Interviewer: The target is an SCO family protein from Bacteroidota.

Its sequence: MKKTLFILCSILFIAFTACKNDSSKSSDEAIAYYCPMECEGDKTYDEPGSCPVCKMDLVPVETIAESERSADEISDLSIFNIKSTWTNQNGEDLQFEDLKGDVLVTVMIYTSCKAACPRLVADMRNIEERLSKSTKENVKMVLVSIDPKVDTPERLKAFAEENYMDKHPWLFLRSSEDNTREFAAVVAVNYMKISPIDFSHSNIITVFNDQGEMVFQQEGLGVNSDATVQNIEKAVAAIQ

The starting binder: MIVIPFFDAADYPPEVRELLERVFGRAQPLRAVDADGTDYLWPPGRRRHVLEIAPDGSVRPVPRLPLARLRRLRAV

Predicted complex (target, then binder):
Amino acid sequence: MKKTLFILCSILFIAFTACKNDSSKSSDEAIAYYCPMECEGDKTYDEPGSCPVCKMDLVPVETIAESERSADEISDLSIFNIKSTWTNQNGEDLQFEDLKGDVLVTVMIYTSCKAACPRLVADMRNIEERLSKSTKENVKMVLVSIDPKVDTPERLKAFAEENYMDKHPWLFLRSSEDNTREFAAVVAVNYMKISPIDFSHSNIITVFNDQGEMVFQQEGLGVNSDATVQNIEKAVAAIQ
Amino acid sequence: MIVIPFFDAADYPPEVRELLERVFGRAQPLRAVDADGTDYLWPPGRRRHVLEIAPDGSVRPVPRLPLARLRRLRAV
Repeated sequence: MKKTLFILCSILFIAFTACKNDSSKSSDEAIAYYCPMECEGDKTYDEPGSCPVCKMDLVPVETIAESERSADEISDLSIFNIKSTWTNQNGEDLQFEDLKGDVLVTVMIYTSCKAACPRLVADMRNIEERLSKSTKENVKMVLVSIDPKVDTPERLKAFAEENYMDKHPWLFLRSSEDNTREFAAVVAVNYMKISPIDFSHSNIITVFNDQGEMVFQQEGLGVNSDATVQNIEKAVAAIQ
Repeated sequence: MIVIPFFDAADYPPEVRELLERVFGRAQPLRAVDADGTDYLWPPGRRRHVLEIAPDGSVRPVPRLPLARLRRLRAV
């Protein structure tokens, strides 16, 4: 009896050693880590640690499990919690929740801008041209005015026509100055009037999924938009 | 309408101010407050996280701004 019990214990120890080998296999797949405040931009690290700039713990870049959200449920994170009224280029009023079910690709502009906004319009058009026909059926390309006093619905309509953006998937919105500041804060756009006709403003394209949650942002002018297109396609593929 | 307070570093304890200086430098962060007095700070521009500052002074990164819970101005 005692000798048989010792043999069984030895077999169990061998089995535990085999499980270690499986753990060794997974250690060959690097997990990337980054500063949660992006103090170094897109820089990543191969190991956990602290950000050299802000000292916060690095976080892993991991694929999130698939969403299990209901089609009728909106999260606390959704822009559909913002109840401001916006007017489109046709003079029609809407709230952001009226756009539920579409992926929204947003940029803030003003029609009097002669420098940065032509590039932002070109960037938005390049993104739209790269989307497949089926993807575009569930996408709105949304231009939001920072200068609502000048950018009347009629002015936005004319701007849309001049730029060949007067049909689906294009949407132009304006509201009050207060509603404009609220949306700008939400999308992390800083803007300031620097003359009677000009603004300093951030150049940001933001992607919201069909439930109004921000899933991606692109910053800059004339930058590569591969990641933006990929995130739009991913968000459309996730629509239930 | 969401309440969007001006950022003033003097509103925070010295330990938190030191962290905010490391994260934001001289930049003016965007700010929001929830109904419970939790504070949210983020830089203008692309971001994946917002800095959450609880009333007890604890600080953590959160992946999104909780728009439903933010303090709103009363309608006039």

Designer: Every structure and change in binding here is predicted, not measured.

Interviewer: The first step changes the binder from H to F at position 49 and P to Y at position 66. What happens?

Designer: The pair underperforms in silico, so the starting design remains the baseline. H49, on strand 3, rests against target P36 and hydrogen-bonds to its backbone, which phenylalanine cannot do. Loop residue P66 only grazes target D76 and L77. The variant has no reliable modelled placement, and neither substitution can be blamed alone.

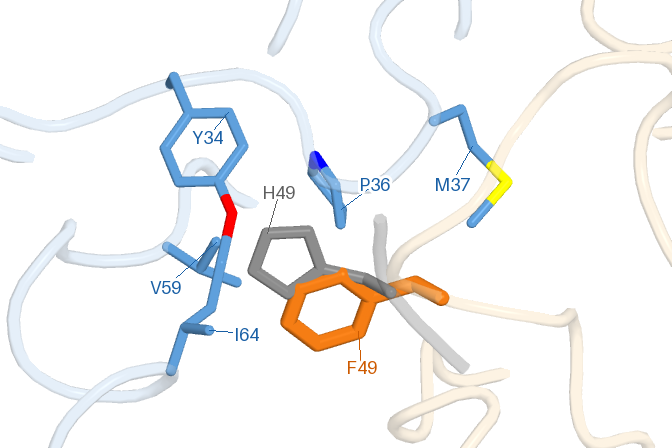
H to F at position 49 near target Y34, P36 and M37, with the old side chain gray, the new orange and target residues blue. The close-ups each come from a single predicted structure, whose polar contacts are dashed; a bond that most other predictions lack is treated as absent in the text.

Interviewer: What about A to R at position 75?

Designer: Predicted binding is weaker. This loop alanine has no consistent target contact, and the variant's placement is uncertain, so contacts offer no explanation.

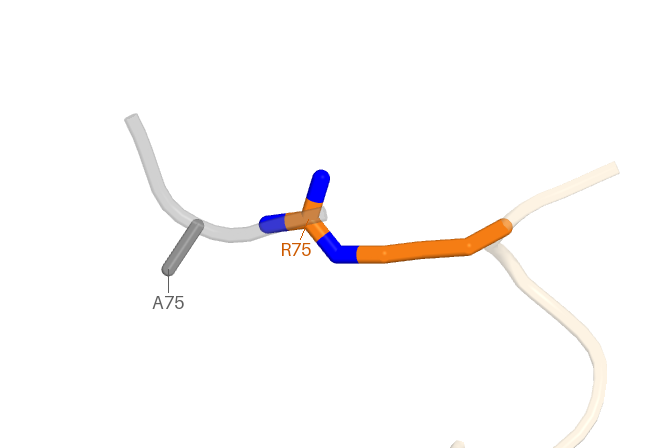
A to R at position 75, overlaid on the earlier pose, with no target residue close enough to draw.

Interviewer: And P to E at position 61?

Designer: It is predicted to weaken binding greatly. P61, on strand 4, lies against target P36 and M56. The variant cannot be placed confidently, but a charge plausibly suits this nonpolar patch poorly.

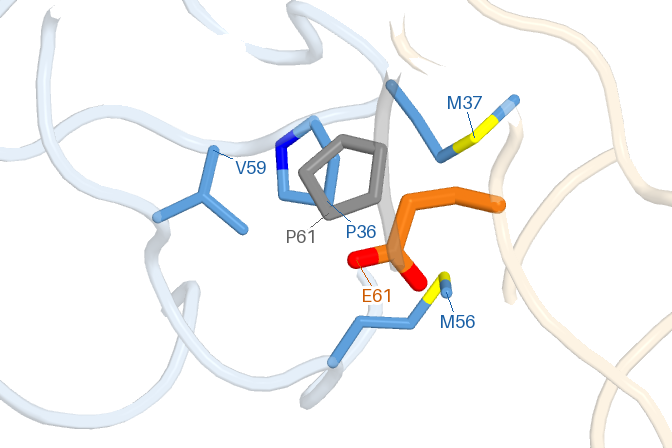
P to E at position 61, beside target P36, M37 and M56.

Interviewer: Next come L to V at position 30 and W to I at position 42.

Designer: Together they outperform the baseline in silico, and both are kept. On strand 1, L30 touches target A188, while V30 also reaches A185 and V189. On strand 2, W42 contacts target A185 and A188 and hydrogen-bonds to the A185 backbone, while I42 only brushes them. Binder F6 also gains contact with target M192. Smaller side chains may let the surfaces settle differently, though the credit cannot be divided.

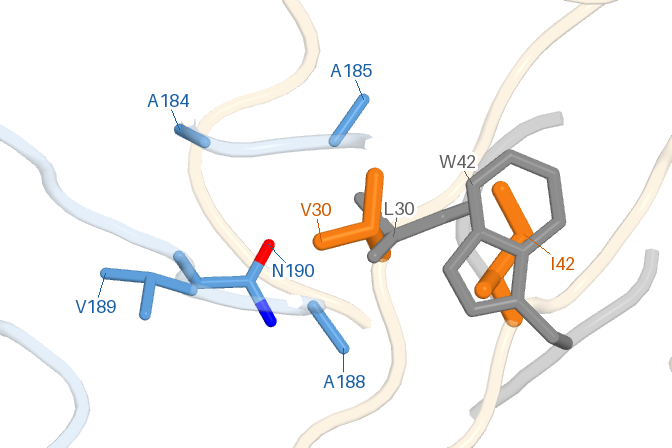
L to V at position 30 and W to I at position 42, near target A185, A188 and V189.

Interviewer: How do P to V at position 5 and R to F at position 47 fare?

Designer: These loop substitutions are expected to hurt. V5 loses proline's faint contact with target N190 and Y191. R47 hydrogen-bonds to the backbone of target M37 and leans on E38, whereas F47 merely skims E38. Losing a positive charge beside that glutamate may matter, but this step does not isolate it.

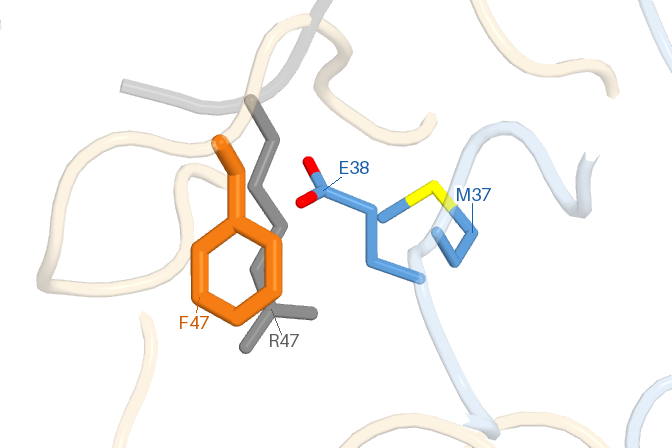
R to F at position 47, beside target M37 and E38.

Interviewer: And F to L at position 6 with H to Q at position 49?

Designer: Predicted binding is weaker. Loop residue L6 keeps target N190 and M192 but loses S200. Q49 still touches target P36, without histidine's hydrogen bond or its contact with Y34. Either missing ring could be responsible.

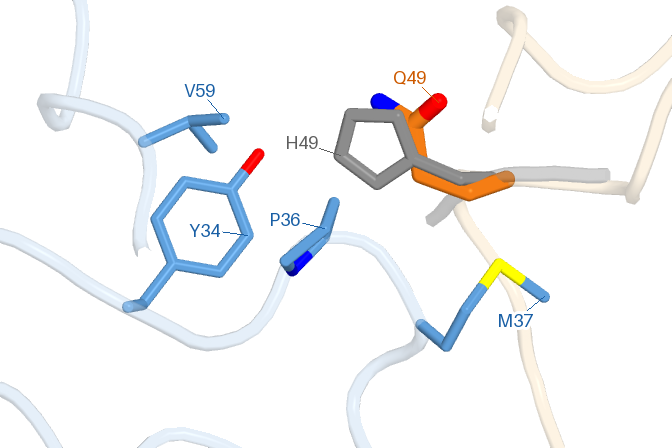
H to Q at position 49, near target Y34, P36 and M37.

Interviewer: What does L to Y at position 70 do?

Designer: It is predicted to strengthen binding and joins the baseline. Both side chains meet target A185 and V186 from helix 2. With tyrosine, the backbone of binder R71 gains a hydrogen bond to target E182, and binder F6 reaches target Y191. The larger ring may seat the helix better.

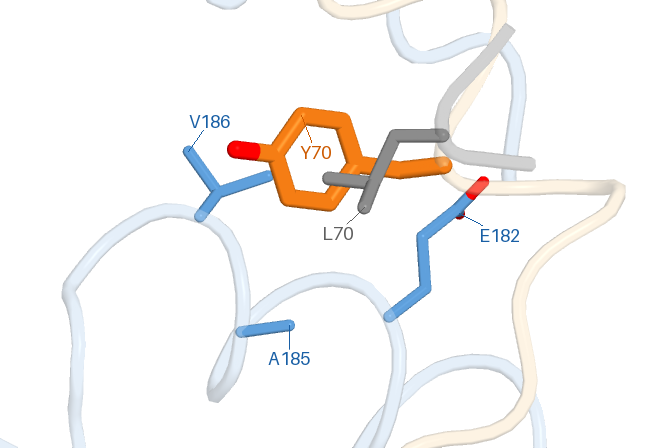
L to Y at position 70, with target E182, A185 and V186.

Interviewer: Then R to L at position 71?

Designer: That underperforms in silico. Leucine still touches target E182 from helix 2, but the backbone hydrogen bond disappears, and binder Y70 loses target A185. Arginine's charge may help hold the helix near the glutamate.

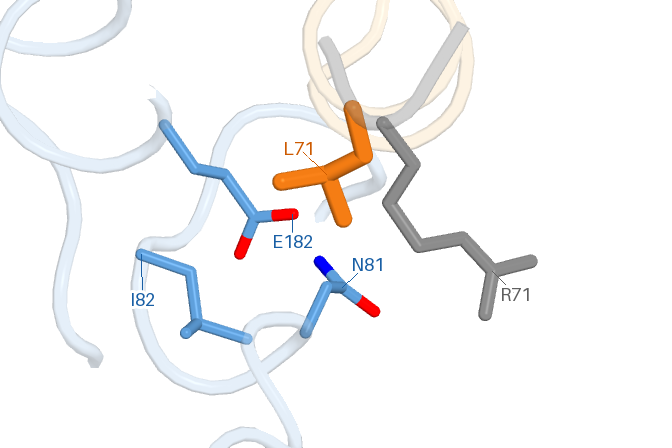
R to L at position 71, near target N81, I82 and E182.

Interviewer: How about F to E at position 6?

Designer: It is expected to hurt. F6 spreads across target N190, Y191, M192, S200 and H201, while glutamate retains only M192. As with leucine, the reduced coverage suggests that this surface prefers a broad ring.

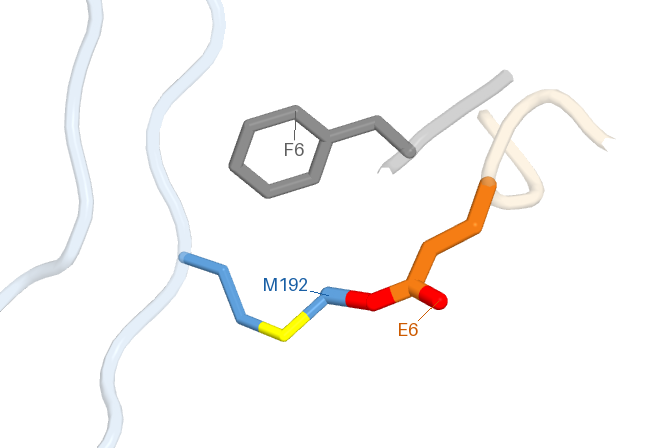
F to E at position 6 beside target M192, with the old binder overlaid on the new pose.

Interviewer: And V to K at position 23?

Designer: Predicted binding weakens. V23, on helix 1, sits against target M37 and C54. Lysine keeps M37 but trades C54 for C39, and binder F6 loses target Y191 and M192. A long, charged side chain probably fits this sulfur-rich patch less well.

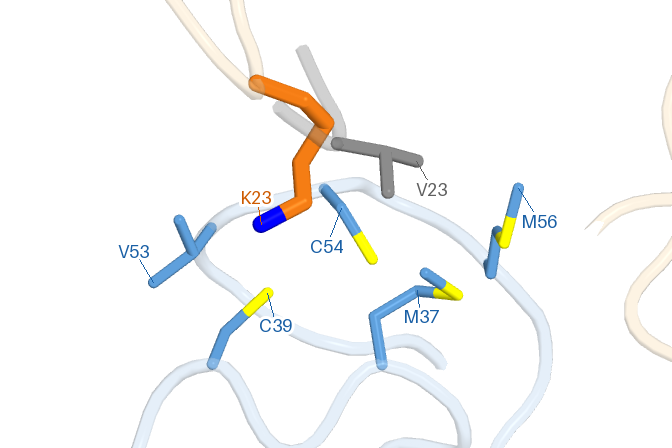
V to K at position 23, among target M37, C39 and C54.

Interviewer: What comes of P to L at position 61?

Designer: It underperforms badly in silico. Leucine keeps target P36 and M56 and adds M37, while binder R46 swaps its hydrogen bonds with target M214 and Q217 for one with V215. Since glutamate also fares poorly, proline's compact shape or backbone constraint seems to matter beyond hydrophobicity.

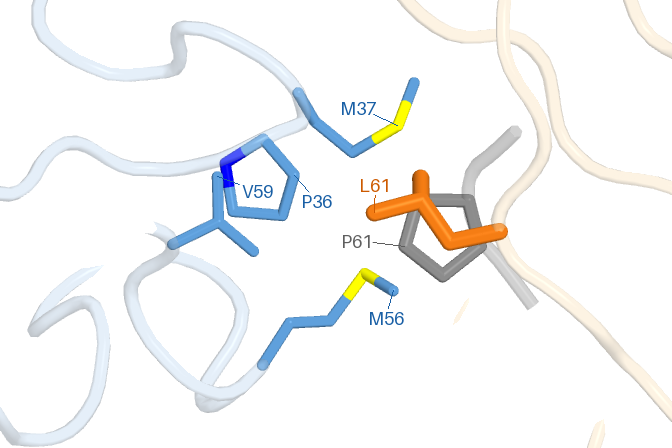
P to L at position 61, beside target P36, M37 and M56.

Interviewer: And R to K at position 46?

Designer: Predicted binding is about the same, and the baseline keeps arginine. In this loop, R46 touches target M214 and V215 and hydrogen-bonds with M214 and Q217. Lysine retains only the V215 contact, suggesting those bonds contribute little.

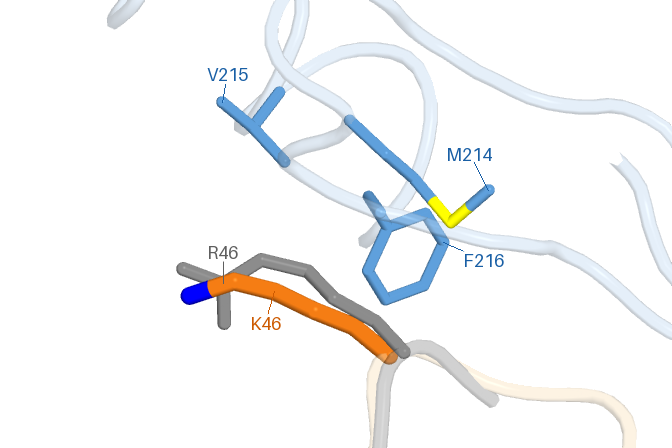
R to K at position 46, near target M214, V215 and F216.

Interviewer: What about I to P at position 4?

Designer: It is expected to help and is carried forward. Both residues touch target M192, so the contacts do not explain the gain. Proline might stiffen the loop leading to binder F6.

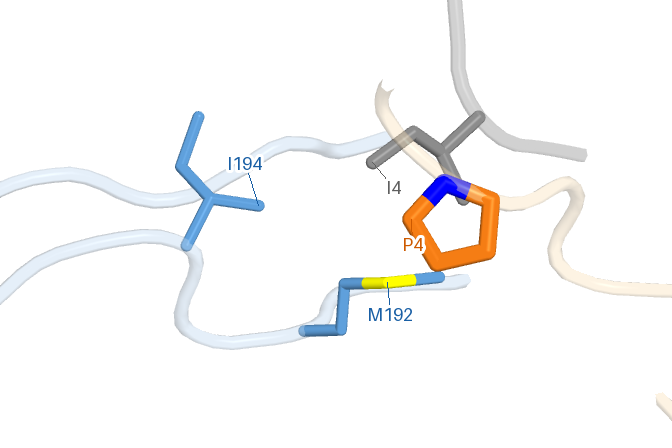
I to P at position 4, with target M192 and I194.

Interviewer: How does I to H at position 42 fare?

Designer: Predicted binding is much weaker. I42 lightly touches target A185 and A188, and histidine only A185. Elsewhere, binder F6, F24 and P44 lose target H201, M37 and E219, respectively. A polar ring here may disturb the binder's own packing or its seating.

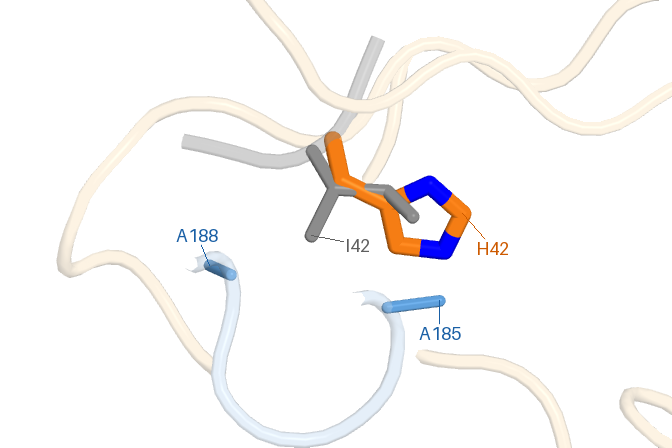
I to H at position 42, near target A185 and A188.

Interviewer: And V to Q at position 30?

Designer: It underperforms by a wide margin in silico. V30 nestles against target A185, A188, V189 and N190. Glutamine exchanges the packing against V189 for a hydrogen bond to its backbone, which probably cannot repay putting a longer, polar group on this largely nonpolar surface.

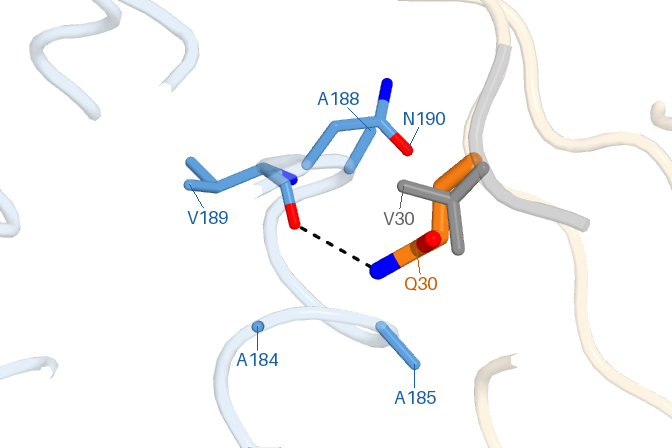
V to Q at position 30, among target A185, A188, V189 and N190.

Interviewer: Which design comes out best overall?

Designer: The one carrying I to P at position 4, L to V at position 30, W to I at position 42 and L to Y at position 70. Its predicted binding is far stronger than the starting design's, and its interface is modelled with confidence.

Its sequence: MIVPPFFDAADYPPEVRELLERVFGRAQPVRAVDADGTDYLIPPGRRRHVLEIAPDGSVRPVPRLPLARYRRLRAV

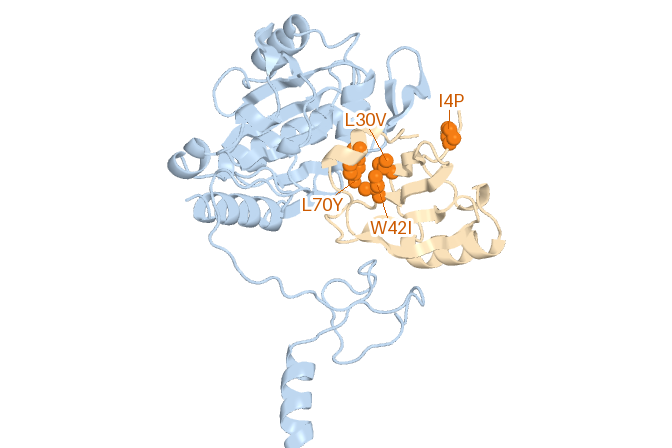
The whole final complex, with the target pale blue, the binder pale orange and side chains that differ from the start as orange spheres.

Interviewer: So what does this target want from a binder?

Designer: Around target A185 to V189, the predictions favor compact, nonpolar side chains at binder positions 30 and 42, supported as a pair, and tyrosine at 70. Near target M192, they favor proline at binder position 4 and an aromatic ring at 6. The target patch of P36, M37, C54 and M56 suits binder P61 and a small hydrophobe at 23. Binder position 71 prefers arginine to leucine beside target E182, while 46 accepts arginine or lysine. Binder R47 and H49 look worth keeping, though that evidence comes only from paired substitutions.

The predictions disfavor glutamate at binder position 6, lysine at 23 and, most strongly, polar residues at 30 or 42 or replacing P61. An added contact or hydrogen bond does not by itself mean stronger predicted binding.